Biochemist: The target is a DUF3800 domain-containing protein from Actinomycetes.

Target sequence: MSTLSIFVDESGDFGDSADGYYVLAFVVHEQHHPLDPHLQTLDRQLREIGLEGHAVHSGAAIRGEAEYRYMAWEQRKGAFTRMHAFVRRAPILYYSLTLKRRDHPQRFSLEGAIARGIGTFLQDRTEYFRAFDEVVVYYDNGQAEITRILNTVMNAYFLQVEFRRMQPADYRLFQAADLACTLELLRAKDEDGVLTRSDLFFFESARKLRKDYVKPFDSKRLA

Starting minibinder: MTVKEEFEKQLAEDQNNLAFLSEQLAHAEKMSKETVAFYQWLYARIEQHIAILIADYKREIAK

Modelled complex:
């Protein structure tokens, strides 16, 4: 009996937007691969910087929002970097779709492109996904459009797929999907020359962002 | 969850997915031809899944 877990997160929305991006990320974990040592290491490293029990929210950390508005840059970056190291070392892989809103200015075009992108992800990897007896998908229902698209496409490809609500803060892999979304958004912004002042402040430079965070993530991309 | 409850849950999800595809396809002029073809393919796949789900349920309750 083998189970594949897929954690999904998104960046962007379906509202009116002349520019920007929509990113959908999938973090996959083959449940038989031991995760506990990596989880324990991450928890210890966060505790060492005063963030015991902290759920890492990558975008908010960059922008200094929500709980991060009470943290200095060093602590916010420390949380981000420790989550990044966890993803680099853990037995997980990721995949992502990045769409430019300029190419999909209205919601039906955007929804269609997302649906086809998910379809391609699954179709290109049919033998990989067939190797598992069970696929479990975790998405927090943050966007009803994605909930419906995921349900529709996944059920068309799998006879047995389960959608589960994530337990809060228990799923470091959802935080990994959030990080993957954030890094792929940053990659797209960097390639287009539209990194924000907050982005550049947080990462110190576009060059450091690329070398220390974006490029090292390439080894975790599902083939 | 009972066999009946699981069947009813899965059937309702498939029916909701068909309804989503029907609503999307009502706006086919706002999509690429590739998206329309993909949604039509998904629709057919979900119809097949419903047929399998019904057949499996009938076998299970006949035991």
């Amino acid at each position: 009996m083998s189970t594949l877990s897929i954690f999904v997160d998104e960046s962007g929305d379906f509202g009116d937007s002349a520019d920007g991006y929509y990113v959908l990320a999938f973090v996959v974990h083959e449940q038989h691969h031991p995760l506990d040592p990596h989880l324990q290491t991450l928890d210890r490293q966060l505790r060492e910087i005063g963030l015991e029990g902290h759920a890492v929210h990558s975008g908010a950390a960059i922008r200094g929002e929500a709980e991060y508005r009470y943290m200095a840059w060093e602590q916010r970056k420390g949380a981000f970097t420790r989550m990044h190291a966890f993803v680099r070392r853990a037995p997980i892989l990721y995949y992502s779709l990045t769409l430019k809103r300029r190419d999909h200015p209205q919601r039906f075009s955007l929804e269609g492109a997302i649906a086809r992108g998910i379809g391609t992800f699954l179709q290109d990897r049919t033998e990989y996904f067939r190797a598992f007896d069970e696929v479990v998908v975790y998405y927090d229902n943050g966007q009803a459009e994605i909930t419906r698209i995921l349900n529709t496409v996944m059920n068309a490809y799998f006879l047995q797929v389960e959608f589960r609500r994530m337990q809060p803060a228990d799923y470091r892999l959802f935080q990994a999907a959030d990080l993957a979304c954030t890094l792929e958004l940053l990659r797209a912004k960097d390639e287009d020359g539209v990194l924000t002042r907050s982005d550049l402040f947080f990462f110190e430079s576009a060059r450091k962002l690329r070398k220390d965070y974006v490029k090292p993530f390439d080894s975790k991309r599902l083939a | 969850m009972t066999v009946k409850e699981e069947f009813e849950k899965q059937l309702a999800e498939d029916q909701n997915n068909l309804a989503f595809l029907s609503e999307q396809l009502a706006h086919a002029e706002k999509m690429s031809k590739e998206t329309v073809a993909f949604y039509q393919w998904l629709y057919a796949r979900i119809e097949q899944h419903i047929a399998i789900l019904i057949a499996d349920y009938k076998r299970e309750i006949a035991k």

Structural biologist: All the structures and binding outcomes here are computed predictions, not measurements.

Biochemist: What does the first step, K30T+Y39Q, do to the binder?

Structural biologist: Predicted binding is much weaker, so the starting sequence remains the working design. K30, in the loop between the binder's helices, lies against the target's Q106 and F108; threonine trades that for a backbone hydrogen bond to target S109. Y39, in helix 2, rests on the target's A115, which glutamine only grazes. Both changes give up packing, and either could be responsible.

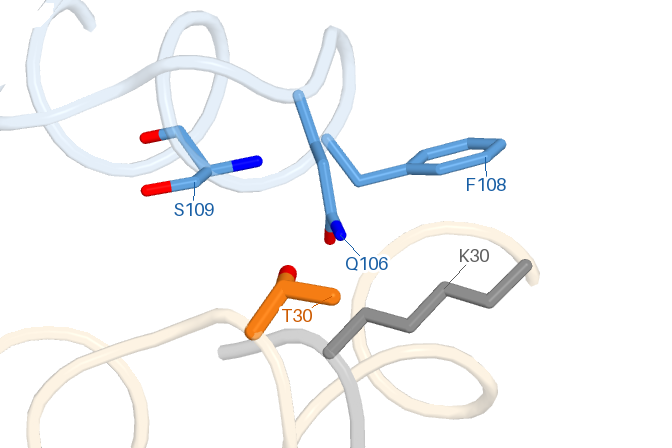
K30T beside target Q106, F108 and S109, with the old side chain gray, the new one orange and target residues blue. The close-ups each come from a single predicted structure, whose polar contacts are dashed; the text goes by what most predictions agree on, which may be fewer bonds.

Biochemist: What about H27W+I46V?

Structural biologist: The pair scores far below the working design and is dropped. In helix 1, tryptophan meets the target's F108 just as histidine does. In helix 2, the shorter valine loses isoleucine's contact with target T152 and A156. The binder's E13 and N17 also lose polar bonds to target R148, although its E23 gains a salt bridge there. The blame can't be assigned to one change.

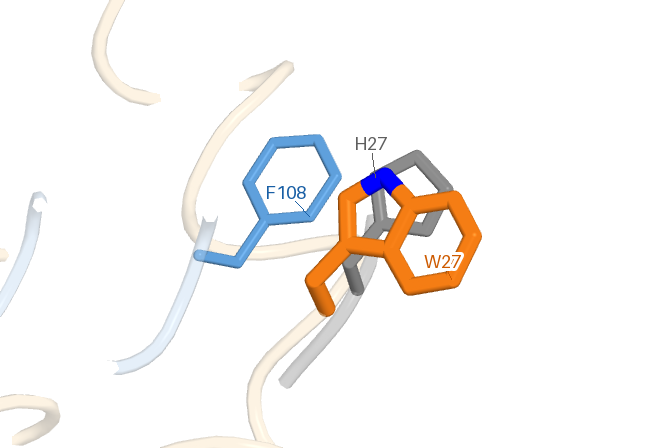
H27W next to the target's F108.

Biochemist: And F38M+L42Q, both in helix 2?

Structural biologist: They are predicted to impair binding severely, and neither is kept. F38 spreads over the target's A115, R116, G119 and V153, and L42 also touches V153. The altered binder has no reliable placement, so its contacts can't be read. Plausibly this largely nonpolar patch suits a flat ring and a leucine better than a flexible chain and a polar amide.

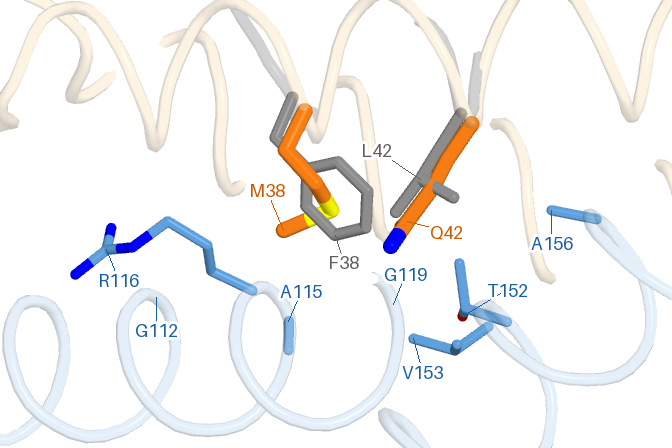
F38M+L42Q with target residues including A115, R116, G119 and V153.

Biochemist: How does Q24H fare?

Structural biologist: Predicted binding is about the same, and Q24 stays. This helix 1 glutamine leans on the target's F108 and hydrogen bonds to its E111. Histidine, which can also donate a hydrogen bond, does both jobs.

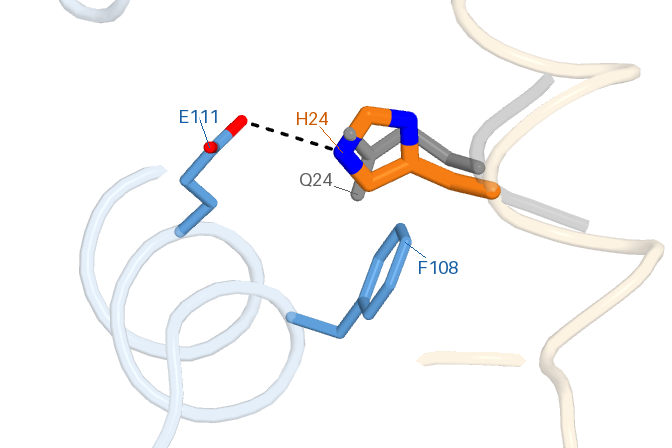
Q24H near target F108 and E111.

Biochemist: What happens with F20L, in the same helix?

Structural biologist: The modelled interface deteriorates sharply, so the change is rejected. F20 covers the target's R148, I149 and T152, whereas with leucine the binder finds no dependable position. Leucine is hydrophobic too, which suggests that this spot needs the size or flat face of an aromatic ring.

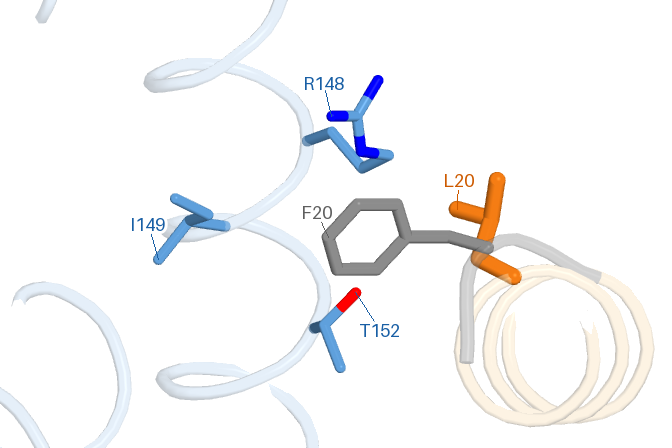
F20L alongside the target's R148, I149 and T152.

Biochemist: And F20W+I46G?

Structural biologist: Predicted binding is stronger, and this becomes the working design. Tryptophan lays a larger ring over the same target residues, R148, I149 and T152. Glycine gives up isoleucine's contact with target T152 and A156, while the binder's F38 picks up target Y157. Wider aromatic coverage might help, but the contacts don't clearly explain the gain, and neither change can take the credit alone.

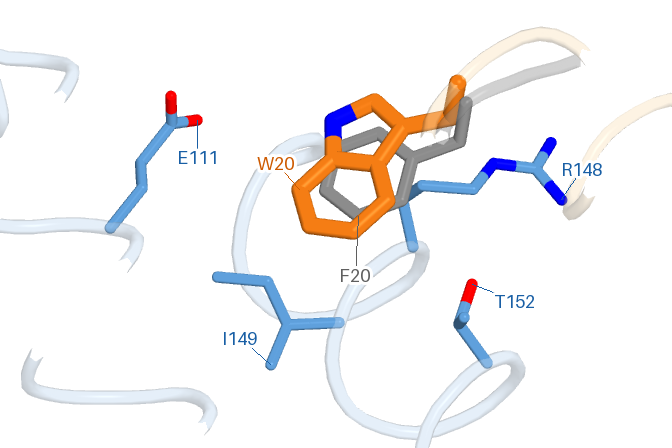
F20W with target E111, R148, I149 and T152.

Biochemist: What does R45H do in helix 2?

Structural biologist: It scores well below the working design, so arginine stays. Both side chains touch the target's A156 and hydrogen bond to its backbone, so the local contacts don't account for the drop. Elsewhere, the binder's F38 loses target Y157 and its N17 loses packing with target N151. Arginine's reach or charge may help seat the binder.

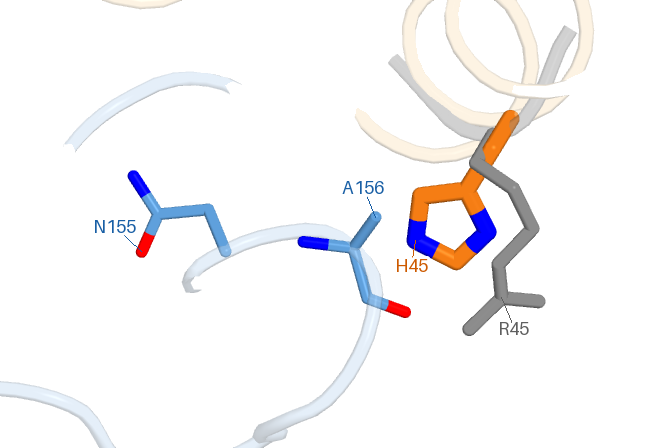
R45H beside target N155 and A156.

Biochemist: How about Y39W?

Structural biologist: Predicted binding is far weaker, and it is discarded. In the working design, Y39 hydrogen bonds to the backbone of the target's G112. Tryptophan rests against target G112 and A115 but lacks that bond, and the binder's K30 loses its hold on target Q106 and F108. The bulkier ring may fit poorly so close to the target's helix.

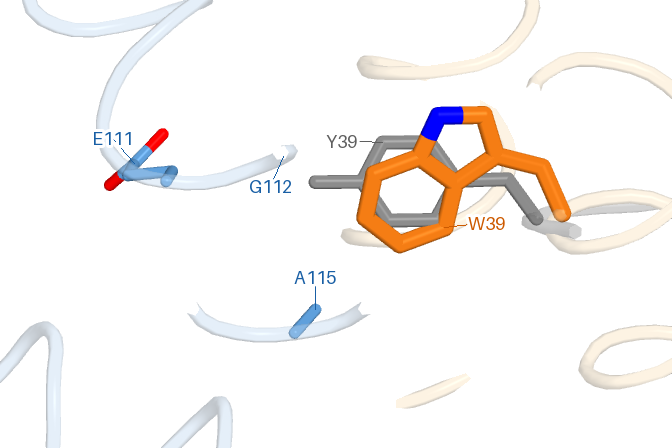
Y39W near the target's E111, G112 and A115.

Biochemist: And E34D?

Structural biologist: The modelled interface is essentially unchanged, and E34 is retained. Near the start of helix 2, either acidic side chain lies against the target's R116, so the exact length seems unimportant.

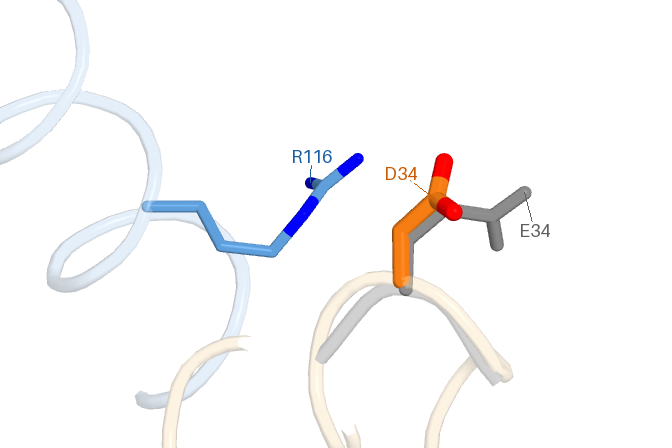
E34D next to target R116.

Biochemist: What comes of L42F+I52V?

Structural biologist: The pair is predicted to impair binding greatly and is not carried forward. The binder docks differently: L42 touches the target's V153, but F42 sits against target F108, E111 and G112. Position 52, further along helix 2, makes no lasting contact with either side chain. A ring at 42 may be too big for the original fit, though that change isn't isolated.

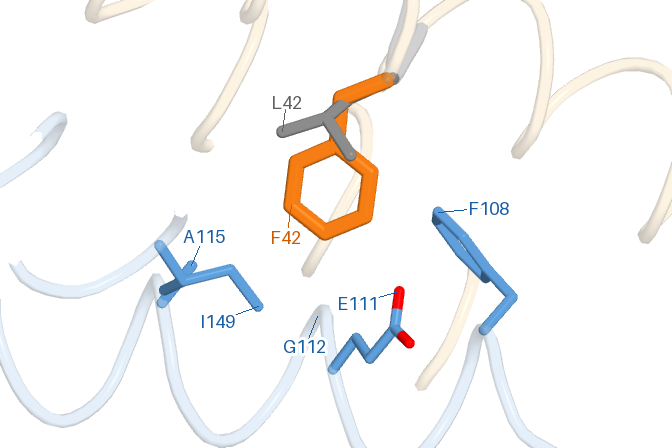
L42F with the old binder laid onto the new pose, among target residues including F108, E111 and G112.

Biochemist: What about E8L+D14Y, early in helix 1?

Structural biologist: The modelled interface improves, and both join the working design. Position 8 stays clear of the target either way. D14 has no stable contact, but tyrosine reaches the target's N155. The binder's H49 also gains a hydrogen bond to the backbone of N155 and touches target A156, while its N17 regains a bond to the backbone of target N151. The ring probably extends the interface, but leucine could contribute by favoring the helix.

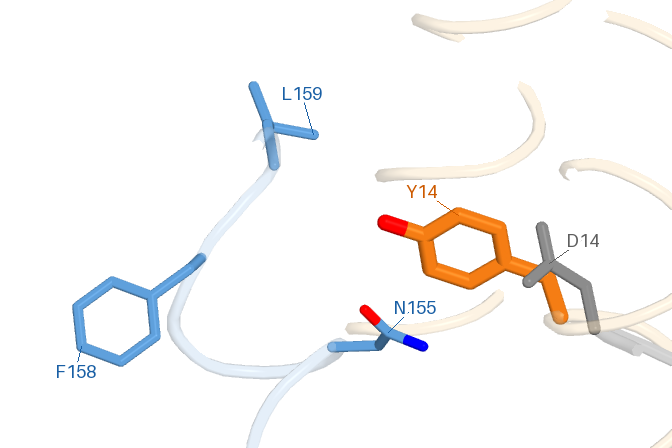
D14Y beside target N155, F158 and L159.

Biochemist: And E13V+K30Y?

Structural biologist: They score level with the working design, which stays as it is. Here the binder's E13 only brushes the target's R148 and N151, and valine only brushes its N155, so there is little to lose. In the loop, tyrosine keeps lysine's contact with target F108 and lies against Q106 in place of a backbone hydrogen bond. Position 30 apparently doesn't require a positive charge.

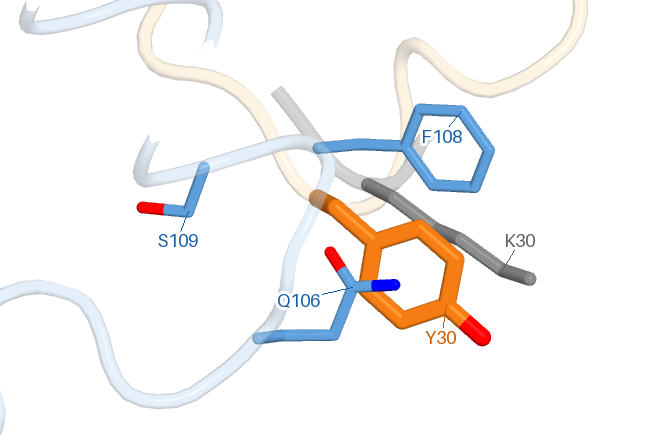
K30Y with the target's Q106, F108 and S109.

Biochemist: How does Q24N+F38M turn out?

Structural biologist: Predicted binding is much weaker, so both are dropped. The shorter asparagine still touches the target's F108 but loses the hydrogen bond to its E111. Methionine keeps target R116 and G119 but lets go of A115, V153 and Y157. Both designs with M38 fare badly, which suggests the broad ring matters, although each carries another change.

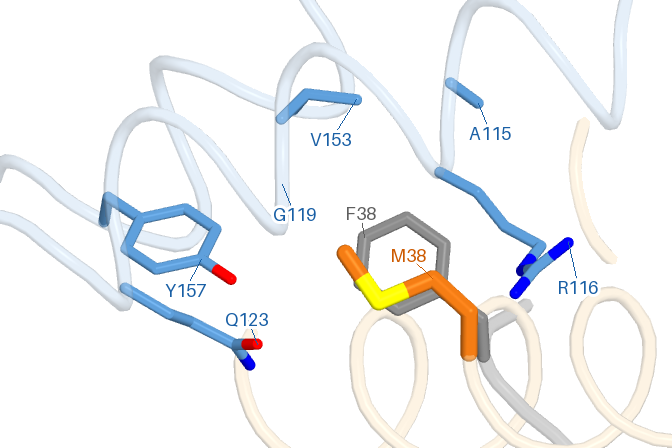
F38M among target residues including A115, R116, G119, V153 and Y157.

Biochemist: And K30S+Y39W?

Structural biologist: The modelled interface deteriorates badly, and the working design stands. Serine loses the loop's contacts with the target's Q106 and F108. Tryptophan touches target A115 but again misses the hydrogen bond to G112, and the binder's E34 and T35 lose packing nearby. Since Y39W is harmful by itself, serine's share is unclear.

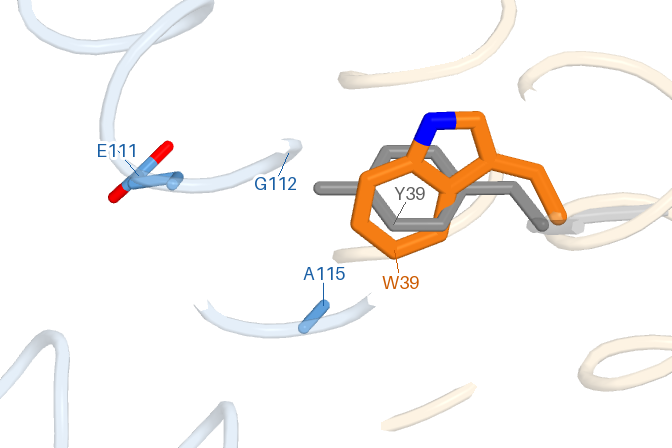
Y39W beside target E111, G112 and A115.

Biochemist: What does G46I do?

Structural biologist: It is predicted to improve binding and enters the working design. Glycine offers the target no side chain, whereas the restored isoleucine nestles against target N155 and A156 and should also steady helix 2. The binder's E13 gains hydrogen bonds to target N151 and N155, though its F38 loses target V153. So the earlier gain from F20W+I46G probably doesn't come from glycine.

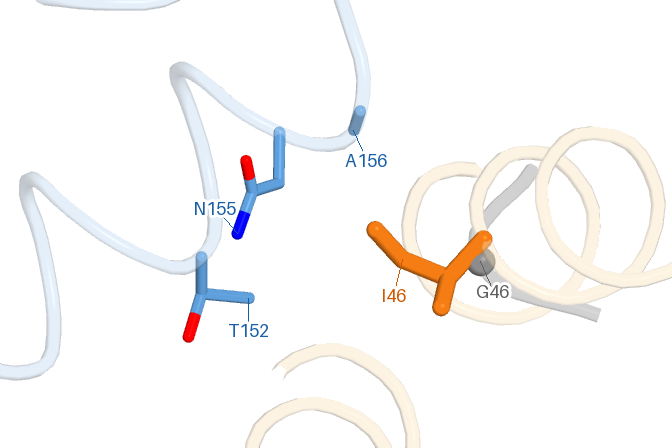
G46I near the target's T152, N155 and A156.

Biochemist: What about W20F+Q48E?

Structural biologist: Predicted binding hardly moves, so W20 and Q48 stay. Phenylalanine covers the target's R148, I149 and T152 as tryptophan does, and position 48 in helix 2 remains out of contact. The binder's E23 gains a salt bridge to target R148 without evident benefit. Either ring seems to serve here, which leaves that earlier gain partly unexplained.

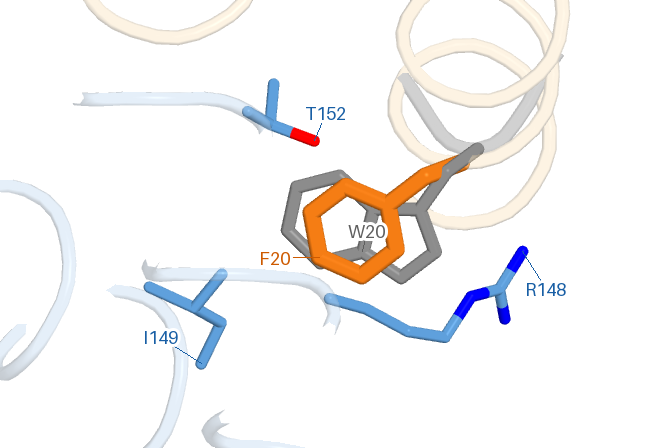
W20F with target R148, I149 and T152.

Biochemist: And E13D+S32A?

Structural biologist: The pair scores about the same as the working design and isn't adopted. The binder's E13 now hydrogen bonds to the target's N151 and N155 and touches its F163, while the shorter aspartate scarcely reaches the asparagines. In the loop, alanine loses serine's faint contact with target R116. The bonds from E13 therefore look dispensable.

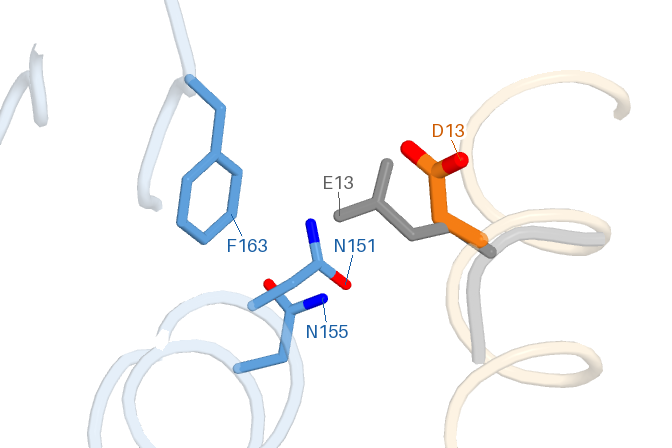
E13D beside the target's N151, N155 and F163.

Biochemist: Which design is best overall?

Structural biologist: The working design after G46I. It differs from the start by E8L+D14Y+F20W, has far stronger predicted binding, and its interface is modelled with confidence.

Final sequence: MTVKEEFLKQLAEYQNNLAWLSEQLAHAEKMSKETVAFYQWLYARIEQHIAILIADYKREIAK

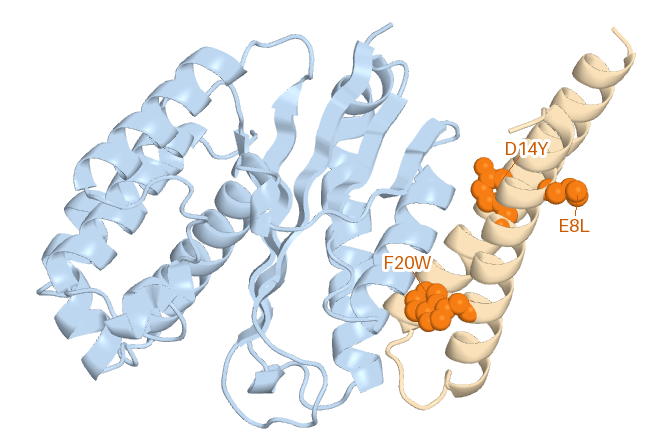
The final complex, with the target pale blue, the binder pale orange and side chains that differ from the start as orange spheres.

Biochemist: So what does this target want from a binder?

Structural biologist: The predictions favor aromatic and aliphatic side chains laid across its helices. On binder helix 1, that means tryptophan or phenylalanine at 20, over target R148, I149 and T152, and probably tyrosine at 14, against target N155. Polar residues accompany them: the binder's N17 bonds to target N151, T152 and N155, and glutamine or histidine at 24 sits by target F108.

On helix 2, they favor F38 over the target's A115, R116, G119 and Y157, Y39 by its A115, and L42 against its V153. Around target A156, they favor arginine at 45 and isoleucine at 46, with the binder's H49 bonding to the nearby backbone. Binder positions 13, 34 and 48 look more forgiving.

The clearest things to avoid are leucine at 20, tryptophan at 39, histidine at 45 and glycine in place of isoleucine at 46. Methionine at 38, glutamine or phenylalanine at 42, asparagine at 24 and small residues at 30 are also suspect, though each appears only alongside another change.